# Mutating a nanobody against a Moorella thermoacetica plasmid stabilization protein

The target is a plasmid stabilization system protein from the bacterium Moorella thermoacetica. The chain used here may be one domain of the full protein.

Target sequence: MNSDYKVVLSSQARKTLAKVDGNTRERLAGAIEGLRKYPPEGDIRALVGRPGQLRCRVGQWRIIFRQNRERCITEIGAILPRGEAYK

The site combines strand and helix. The target's Lys6, Val7 and Leu9 lie on a strand, while Arg14, Leu17, Arg25, Glu26, Ala29, Ile32, Glu33 and Arg36 lie in helices.

The binder is a 123-residue nanobody, a single antibody domain with three variable loops called CDR1, CDR2 and CDR3. Its residues are numbered sequentially along the chain, not by an antibody numbering scheme.

Starting nanobody sequence: QVQLQESGGGLVQAGGSLRLSCAASERISSHYAIGWFRQAPGREREFLAQINLKDGSTYYAESVKDRTTISRDNAKNTVYLEMNNLNADDTGIYFCAAQRFGKITLEALYEYWGQGTQVTVSS

Nothing here was measured: all structures and all effects on binding are computed. Each variant is made from the parent sequence, meaning the best design up to that point, and compared with it. The first parent is the starting nanobody, which the model cannot place on the target with confidence.

## Phe101 to Gln, Leu106 to Met and Leu109 to Val

Benchmarked against the parent sequence, this triple CDR3 variant ranks lower for predicted binding. It exchanges an aromatic ring for a polar amide, one leucine for a more flexible chain and another for a shorter one. Neither design has a dependable binding position, so contacts cannot explain the loss. The parent stays.

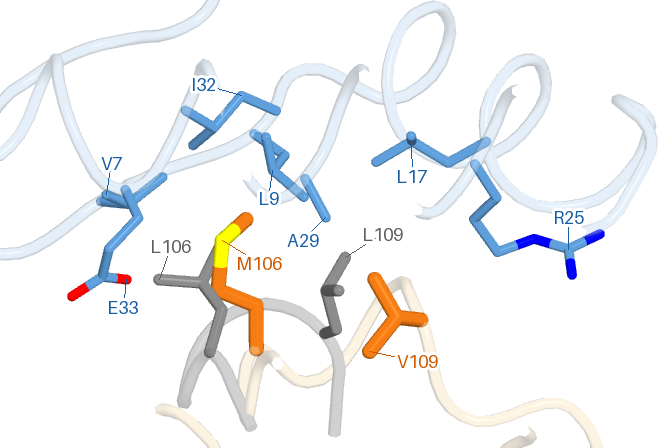
The binder's Leu106 to Met and Leu109 to Val are shown with target residues including Val7, Ala29 and Ile32, with old side chains in gray, new ones in orange and the target's in blue. In every panel, a dashed line is a polar contact in that particular model; the discussion ignores those that don't recur across predictions.

## His31 to Lys, Gln99 to Glu and Ile104 to Leu

My read on these three mutations is a probable loss in predicted affinity. They add a positive charge to CDR1, add a negative charge to CDR3 and move the branch point of a hydrophobic CDR3 side chain. The complex remains uncertain, and no single mutation can be blamed. All three are dropped.

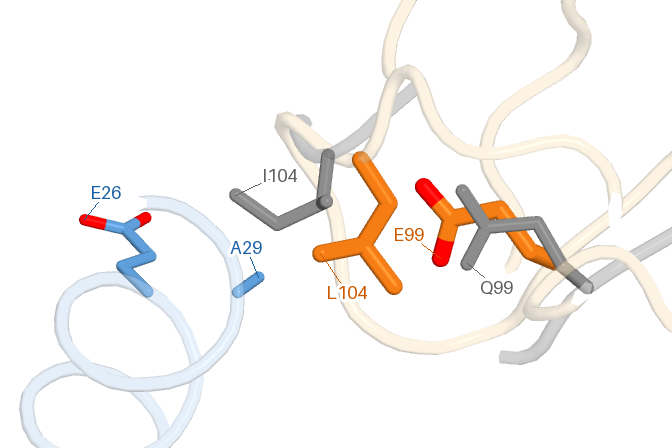
Ile104 to Leu and Gln99 to Glu in the binder, with the target's Glu26 and Ala29.

## Ile104 to Thr

Bearing Ile104 to Thr, the binder is predicted to bind with about the same strength. Threonine keeps isoleucine's branch next to the backbone, but it is smaller and carries a hydroxyl. With no reliable model of the complex, there is no telling whether that hydroxyl finds a partner. The parent keeps Ile104.

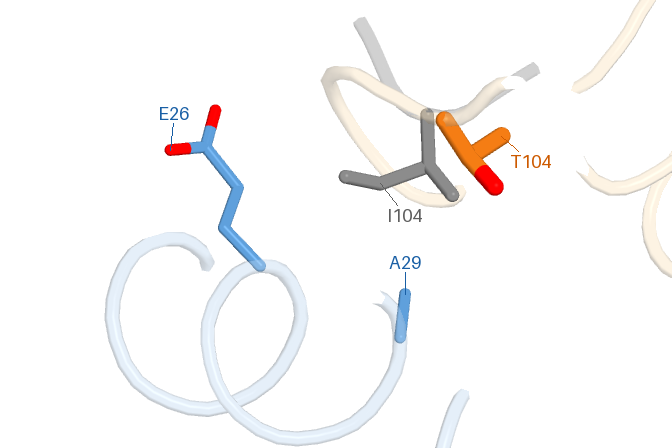
Ile104 to Thr in the binder, with the target's Glu26 and Ala29.

## Ile34 to Met, Asn52 to Arg and Ile104 to Ser

With the parent sequence as the baseline, this set leaves predicted affinity roughly level. It changes one residue each in CDR1, CDR2 and CDR3, and the binder's placement is still unresolved. The mutations could each be neutral or could offset one another. None is carried forward.

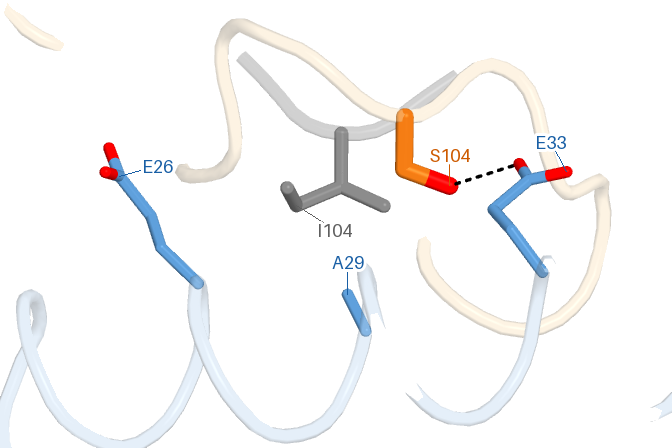
Ile104 to Ser in the binder, with the target's Glu26, Ala29 and Glu33.

## Ala108 to Leu

Once Ala108 becomes Leu, the binder is predicted to hold the target more loosely. A larger hydrophobic side chain can bury more surface, but only if there is space to receive it. This CDR3 position may lack that space, although the models are too uncertain to show it. Ala108 stays.

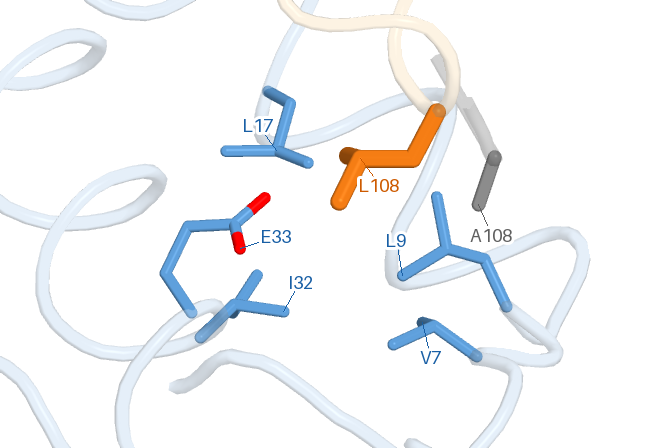
Ala108 to Leu in the binder, with target residues including Val7, Leu9 and Ile32.

## Phe101 to Leu, Leu106 to Trp and Leu109 to Phe

Where these three mutations are made, predicted affinity slips. The set removes a ring from binder position 101 and installs rings at 106 and 109. This rearranges the hydrophobic bulk of CDR3 without yielding a trustworthy interface, and the variant is set aside.

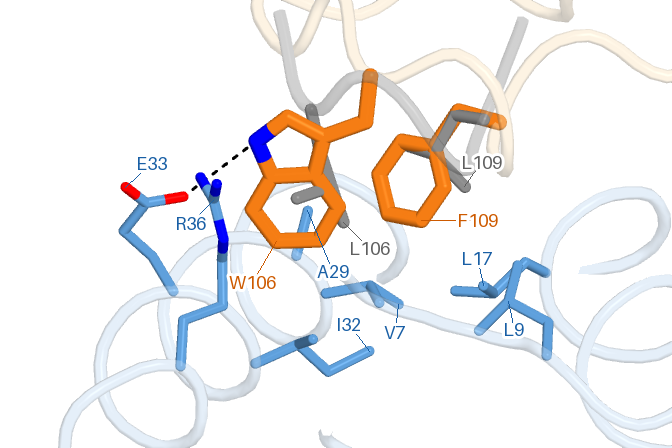
Leu106 to Trp and Leu109 to Phe in the binder, with target residues including Val7, Ile32 and Arg36.

## Phe101 to Gly, Leu106 to Trp and Leu109 to Phe

Compared with the parent sequence, this variant ranks lower for predicted binding. It repeats the previous pair of aromatic mutations, now with flexible glycine at binder position 101, and again has no clear placement. The shared pair is a reasonable suspect, but both variants also lose Phe101. The starting nanobody remains the parent.

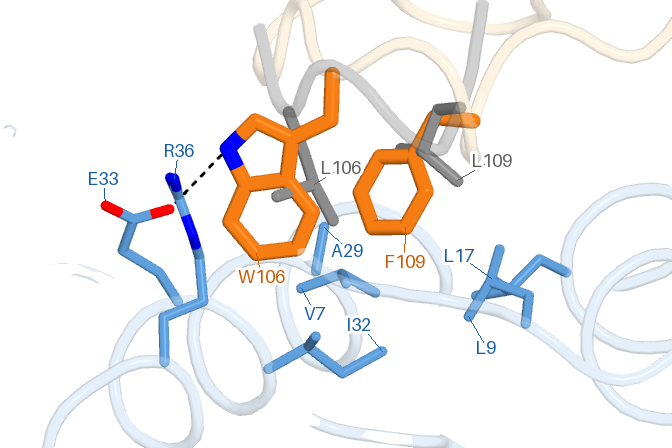
The binder's Leu106 to Trp and Leu109 to Phe in the Gly101 variant, with target residues including Leu9, Ala29 and Glu33.

## Leu106 to Thr

My read on Leu106 to Thr is a probable gain in predicted affinity. For the first time, the model settles on a way for the binder to sit. The new Thr106 rests against the target's Val7 and Arg36 and hydrogen bonds to Glu33 and Arg36.

This spot mixes a hydrophobic side chain with charged ones. Threonine plausibly suits it by offering both a methyl group and a hydroxyl in a compact shape, whereas leucine's side chain cannot hydrogen bond. The variant becomes the parent sequence.

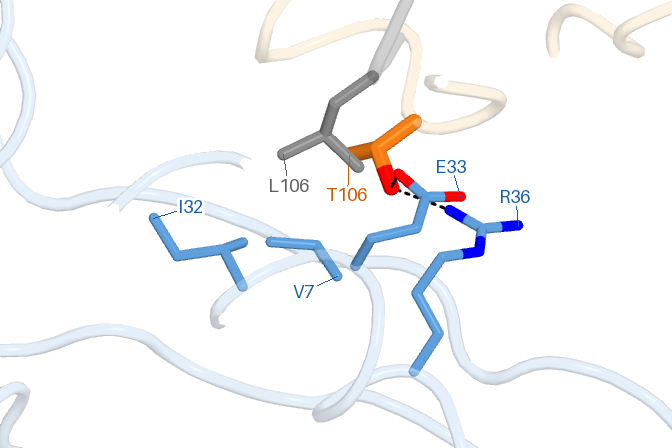
Leu106 to Thr in the binder, with the target's Val7, Ile32, Glu33 and Arg36.

## Ala108 to Tyr

Carrying Ala108 to Tyr, the binder is expected to bind less strongly. In the parent, Ala108 makes a backbone hydrogen bond to the target's Arg14. With tyrosine there, the binder's position becomes uncertain again.

Tyrosine has the same backbone groups, so its bulk is the likelier problem. Leucine also lowered predicted binding here, which suggests that the loop needs a small residue to approach the target. Ala108 is kept.

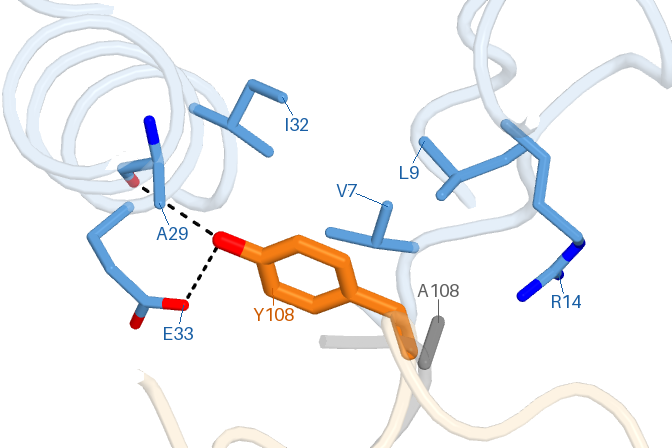
Ala108 to Tyr in the binder, with target residues including Leu9, Arg14 and Ile32.

## Leu109 to Glu

Relative to the parent sequence, Leu109 to Glu sharply lowers predicted affinity. The binder's Leu109 lies against the target's Ala29 and Ile32, and the glutamate variant has no dependable placement. Those two nonpolar side chains cannot compensate a carboxylate for the water it would shed, so the loss probably reflects a poor chemical match. The mutation is rejected.

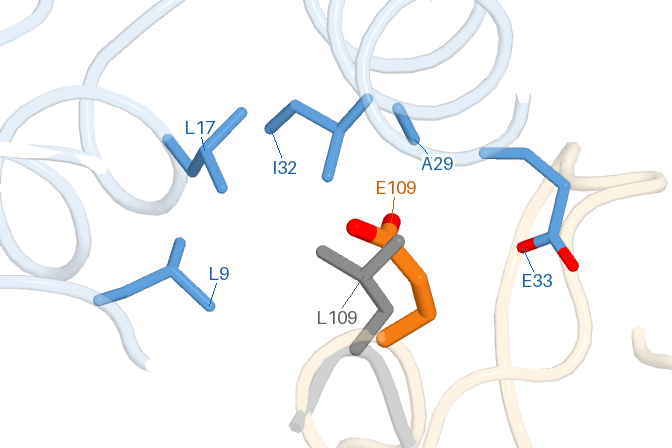
The binder's Leu109 to Glu, with the variant laid onto the parent's pose and target residues including Ala29, Ile32 and Glu33.

## Leu109 to Val

Once Leu109 becomes Val, the binder is predicted to bind far more loosely. Again a defined complex, with leucine against the target's Ala29 and Ile32, gives way to an uncertain one.

Valine is hydrophobic too, so charge cannot be the whole story at this position. It is shorter and branches closer to the backbone, suggesting that leucine's reach and shape matter as well. Leu109 stays.

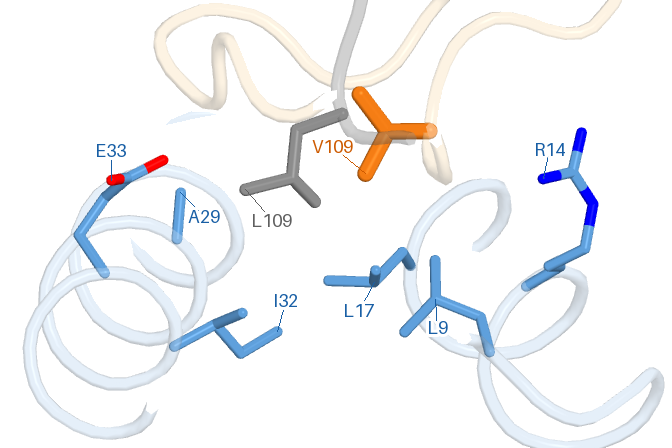
Leu109 to Val in the binder, with target residues including Leu17, Ala29 and Ile32.

## Phe101 to Arg

Where Phe101 to Arg is made, predicted affinity climbs steeply. The old phenylalanine lies against the target's Arg25 and Ala29, while the new arginine only grazes Glu26. Their charges are complementary, but such slight contact hardly explains so large a gain.

Other contacts appear along CDR3. The binder's Arg100 meets the target's Gly22, Ala108 meets Leu9, and Leu109 gains a backbone hydrogen bond to Arg25. The benefit may therefore come from how the whole loop settles. This variant, with Arg101 and Thr106, becomes the parent sequence.

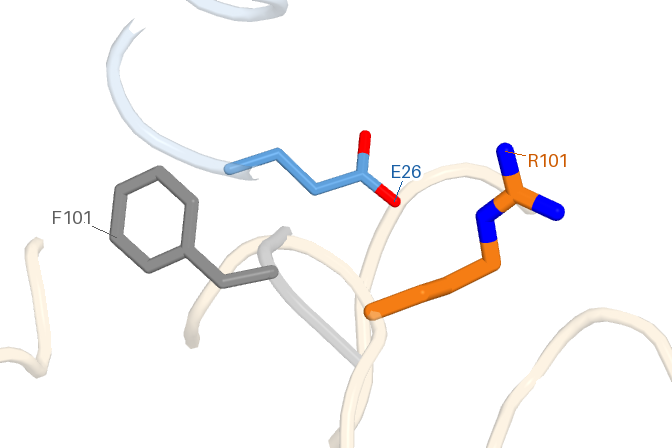
The binder's Phe101 to Arg, with the old binder laid onto the new pose and the target's Glu26 drawn.

## Arg100 to Asn, Arg101 to Phe and Ile104 to Thr

Benchmarked against the parent sequence, this triple variant ranks higher for predicted binding. The binder shifts on the target. Asn100 lies against the target's Arg25, where Arg100 touched Gly22. The restored Phe101 trades arginine's glancing contact with Glu26 for packing against Leu17, Arg25 and Ala29. Thr104 hydrogen bonds to Glu33, replacing isoleucine's packing against Ala29 and Glu33.

Nearby, the binder's Thr105 gains contact with Glu33 and a backbone hydrogen bond to Arg36. Thr106 gains packing against Arg36 but loses its hydrogen bond to that residue and a backbone hydrogen bond to Glu33. A salt bridge between the binder's Glu44 and the target's Lys6 also disappears.

No one mutation can take the credit. Ile104 to Thr made little difference in the starting nanobody, and removing Phe101 helped just one step ago, so their value seems to depend on the surrounding loop. All three mutations enter the parent sequence.

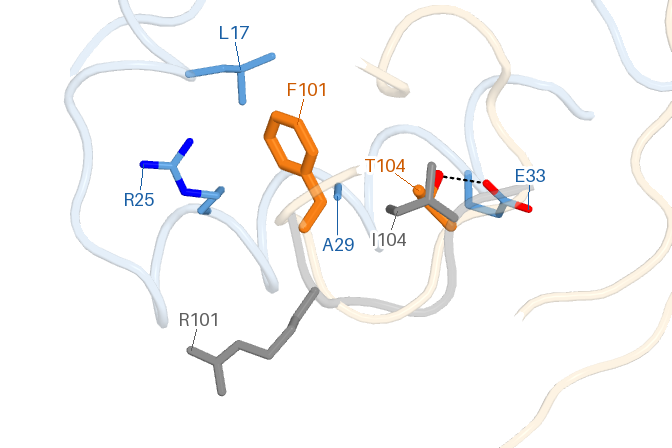
The binder's Arg101 to Phe and Ile104 to Thr, with the old binder laid onto the new pose and the target's Leu17, Arg25, Ala29 and Glu33 drawn.

## Thr105 to Gly

My read on Thr105 to Gly is a large loss in predicted affinity. The binder's Thr105 hydrogen bonds to the target's Glu33 and Arg36 through both backbone and side chain, and it also presses against Glu33. Glycine keeps only the backbone bonds.

Elsewhere, Thr106 loses its packing against the target's Arg36, and Leu109 loses Ala29. The binder's Glu44 regains its salt bridge to Lys6 and its Tyr59 gains a hydrogen bond to Glu33, but these do not compensate. The threonine side chain appears to both grip the helix and steady the loop. It is retained.

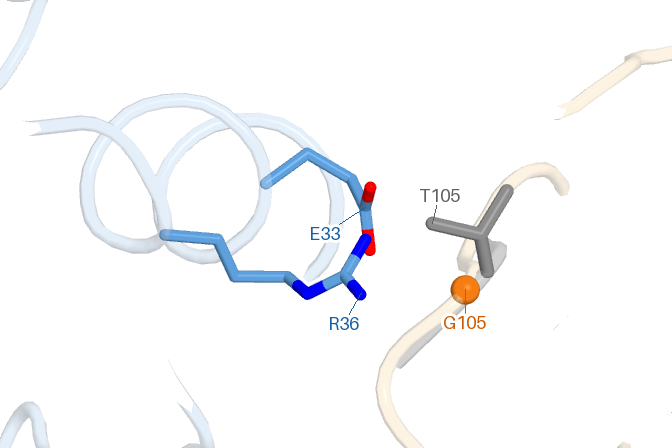
Thr105 to Gly in the binder, with the target's Glu33 and Arg36.

## Thr106 to Tyr

Bearing Thr106 to Tyr, the binder is predicted to bind far less strongly. Thr106 sits against the target's Val7 and Arg36 and hydrogen bonds to Glu33. Tyrosine instead lies along Glu26, Ala29, Gly30 and Glu33, and the binder shifts. Phe101 loses contact with Ala29, Thr104 loses its hydrogen bond to Glu33, and Thr105 loses its backbone bond to the same residue.

Tyrosine has a hydroxyl too, but on a ring that is probably too large for threonine's niche. The parent is unchanged.

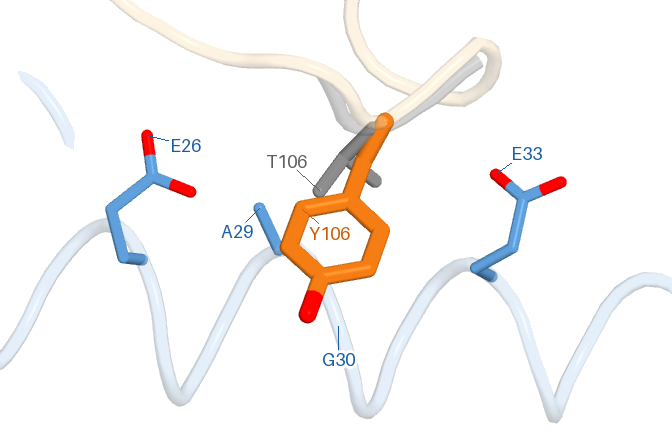
The binder's Thr106 to Tyr, with the old binder laid onto the new pose and the target's Glu26, Ala29, Gly30 and Glu33 drawn.

## Thr106 to Arg

With the parent sequence as the baseline, Thr106 to Arg greatly lowers predicted affinity. The binder adopts a different pose, with arginine against the target's Ala29, Gly30 and Glu33 and no longer against Val7 and Arg36.

A positive charge might seem a good partner for Glu33, but the model shows no salt bridge between them. Leucine, tyrosine and arginine all compare poorly with threonine here, which points to a need for a compact side chain. Thr106 stays.

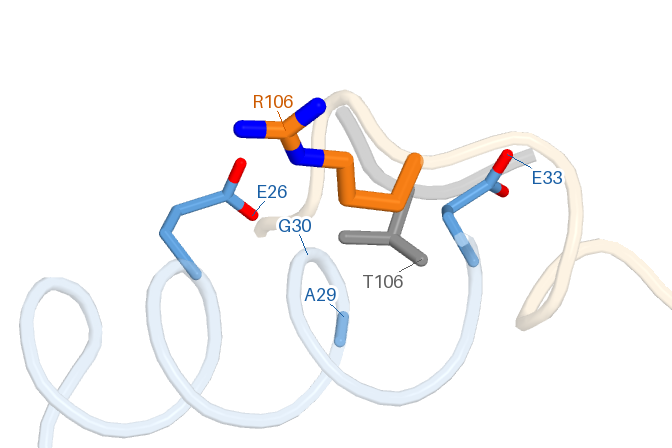
The binder's Thr106 to Arg, with the old binder laid onto the new pose and the target's Glu26, Ala29, Gly30 and Glu33 drawn.

## Thr104 to Ala, Thr105 to Arg and Leu109 to Tyr

Once these three mutations are in place, the binder is predicted to bind much more loosely. They remove the Thr104 and Thr105 hydroxyls, which bond to the target's Glu33 and, for Thr105, to Arg36. They also put a bulky ring where Leu109 meets Ala29. The model can no longer position the binder reliably, and the damage cannot be divided among the mutations. The variant is discarded.

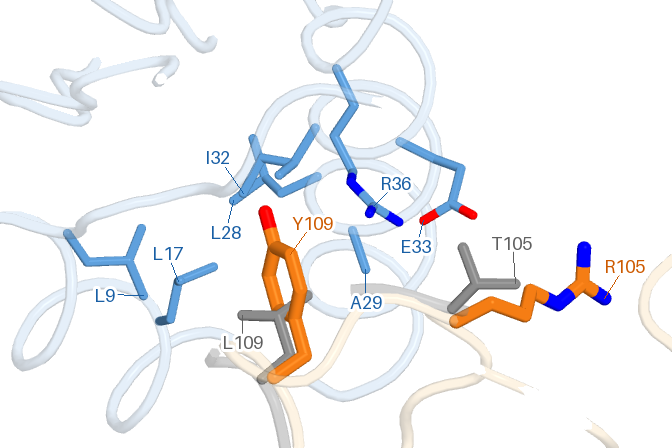
The binder's Leu109 to Tyr and Thr105 to Arg, with the variant laid onto the parent's pose and target residues including Ala29, Glu33 and Arg36.

## The final design and what the target favors

The best design carries Arg100 to Asn, Ile104 to Thr and Leu106 to Thr, with position 101 back at its original phenylalanine. It ranks far above the starting nanobody for predicted binding, and its interface is modelled with confidence.

Final nanobody sequence: QVQLQESGGGLVQAGGSLRLSCAASERISSHYAIGWFRQAPGREREFLAQINLKDGSTYYAESVKDRTTISRDNAKNTVYLEMNNLNADDTGIYFCAAQNFGKTTTEALYEYWGQGTQVTVSS

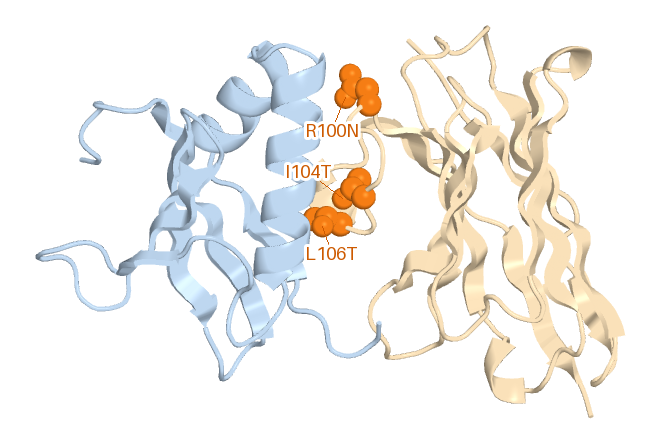
The whole final complex, with the target in pale blue, the binder in pale orange and the side chains that differ from the start as orange spheres.

The predictions favor an interface carried by CDR3, with a polar part and a hydrophobic part. In the polar part, binder positions 104, 105 and 106 present small hydroxyl-bearing side chains to the target's Glu33. Thr105 also bonds to Arg36, and Thr106 fits against Val7 and Arg36. Single mutations support threonine at 105 and 106, while Thr104 helps only as part of a set.

In the hydrophobic part, the predictions favor leucine at binder position 109, against the target's Ala29. Phe101 covers Leu17, Arg25 and Ala29, with Asn100 beside it on Arg25. That choice depends on context, since arginine at 101 is strongly preferred in an earlier version of the loop.

The changes to avoid, as modelled, are enlarging Ala108, removing the Thr105 side chain, placing a long or bulky residue at 106, and shortening or charging Leu109. Overall, the predictions favor side chains sized to keep the whole loop seated against the target's helix.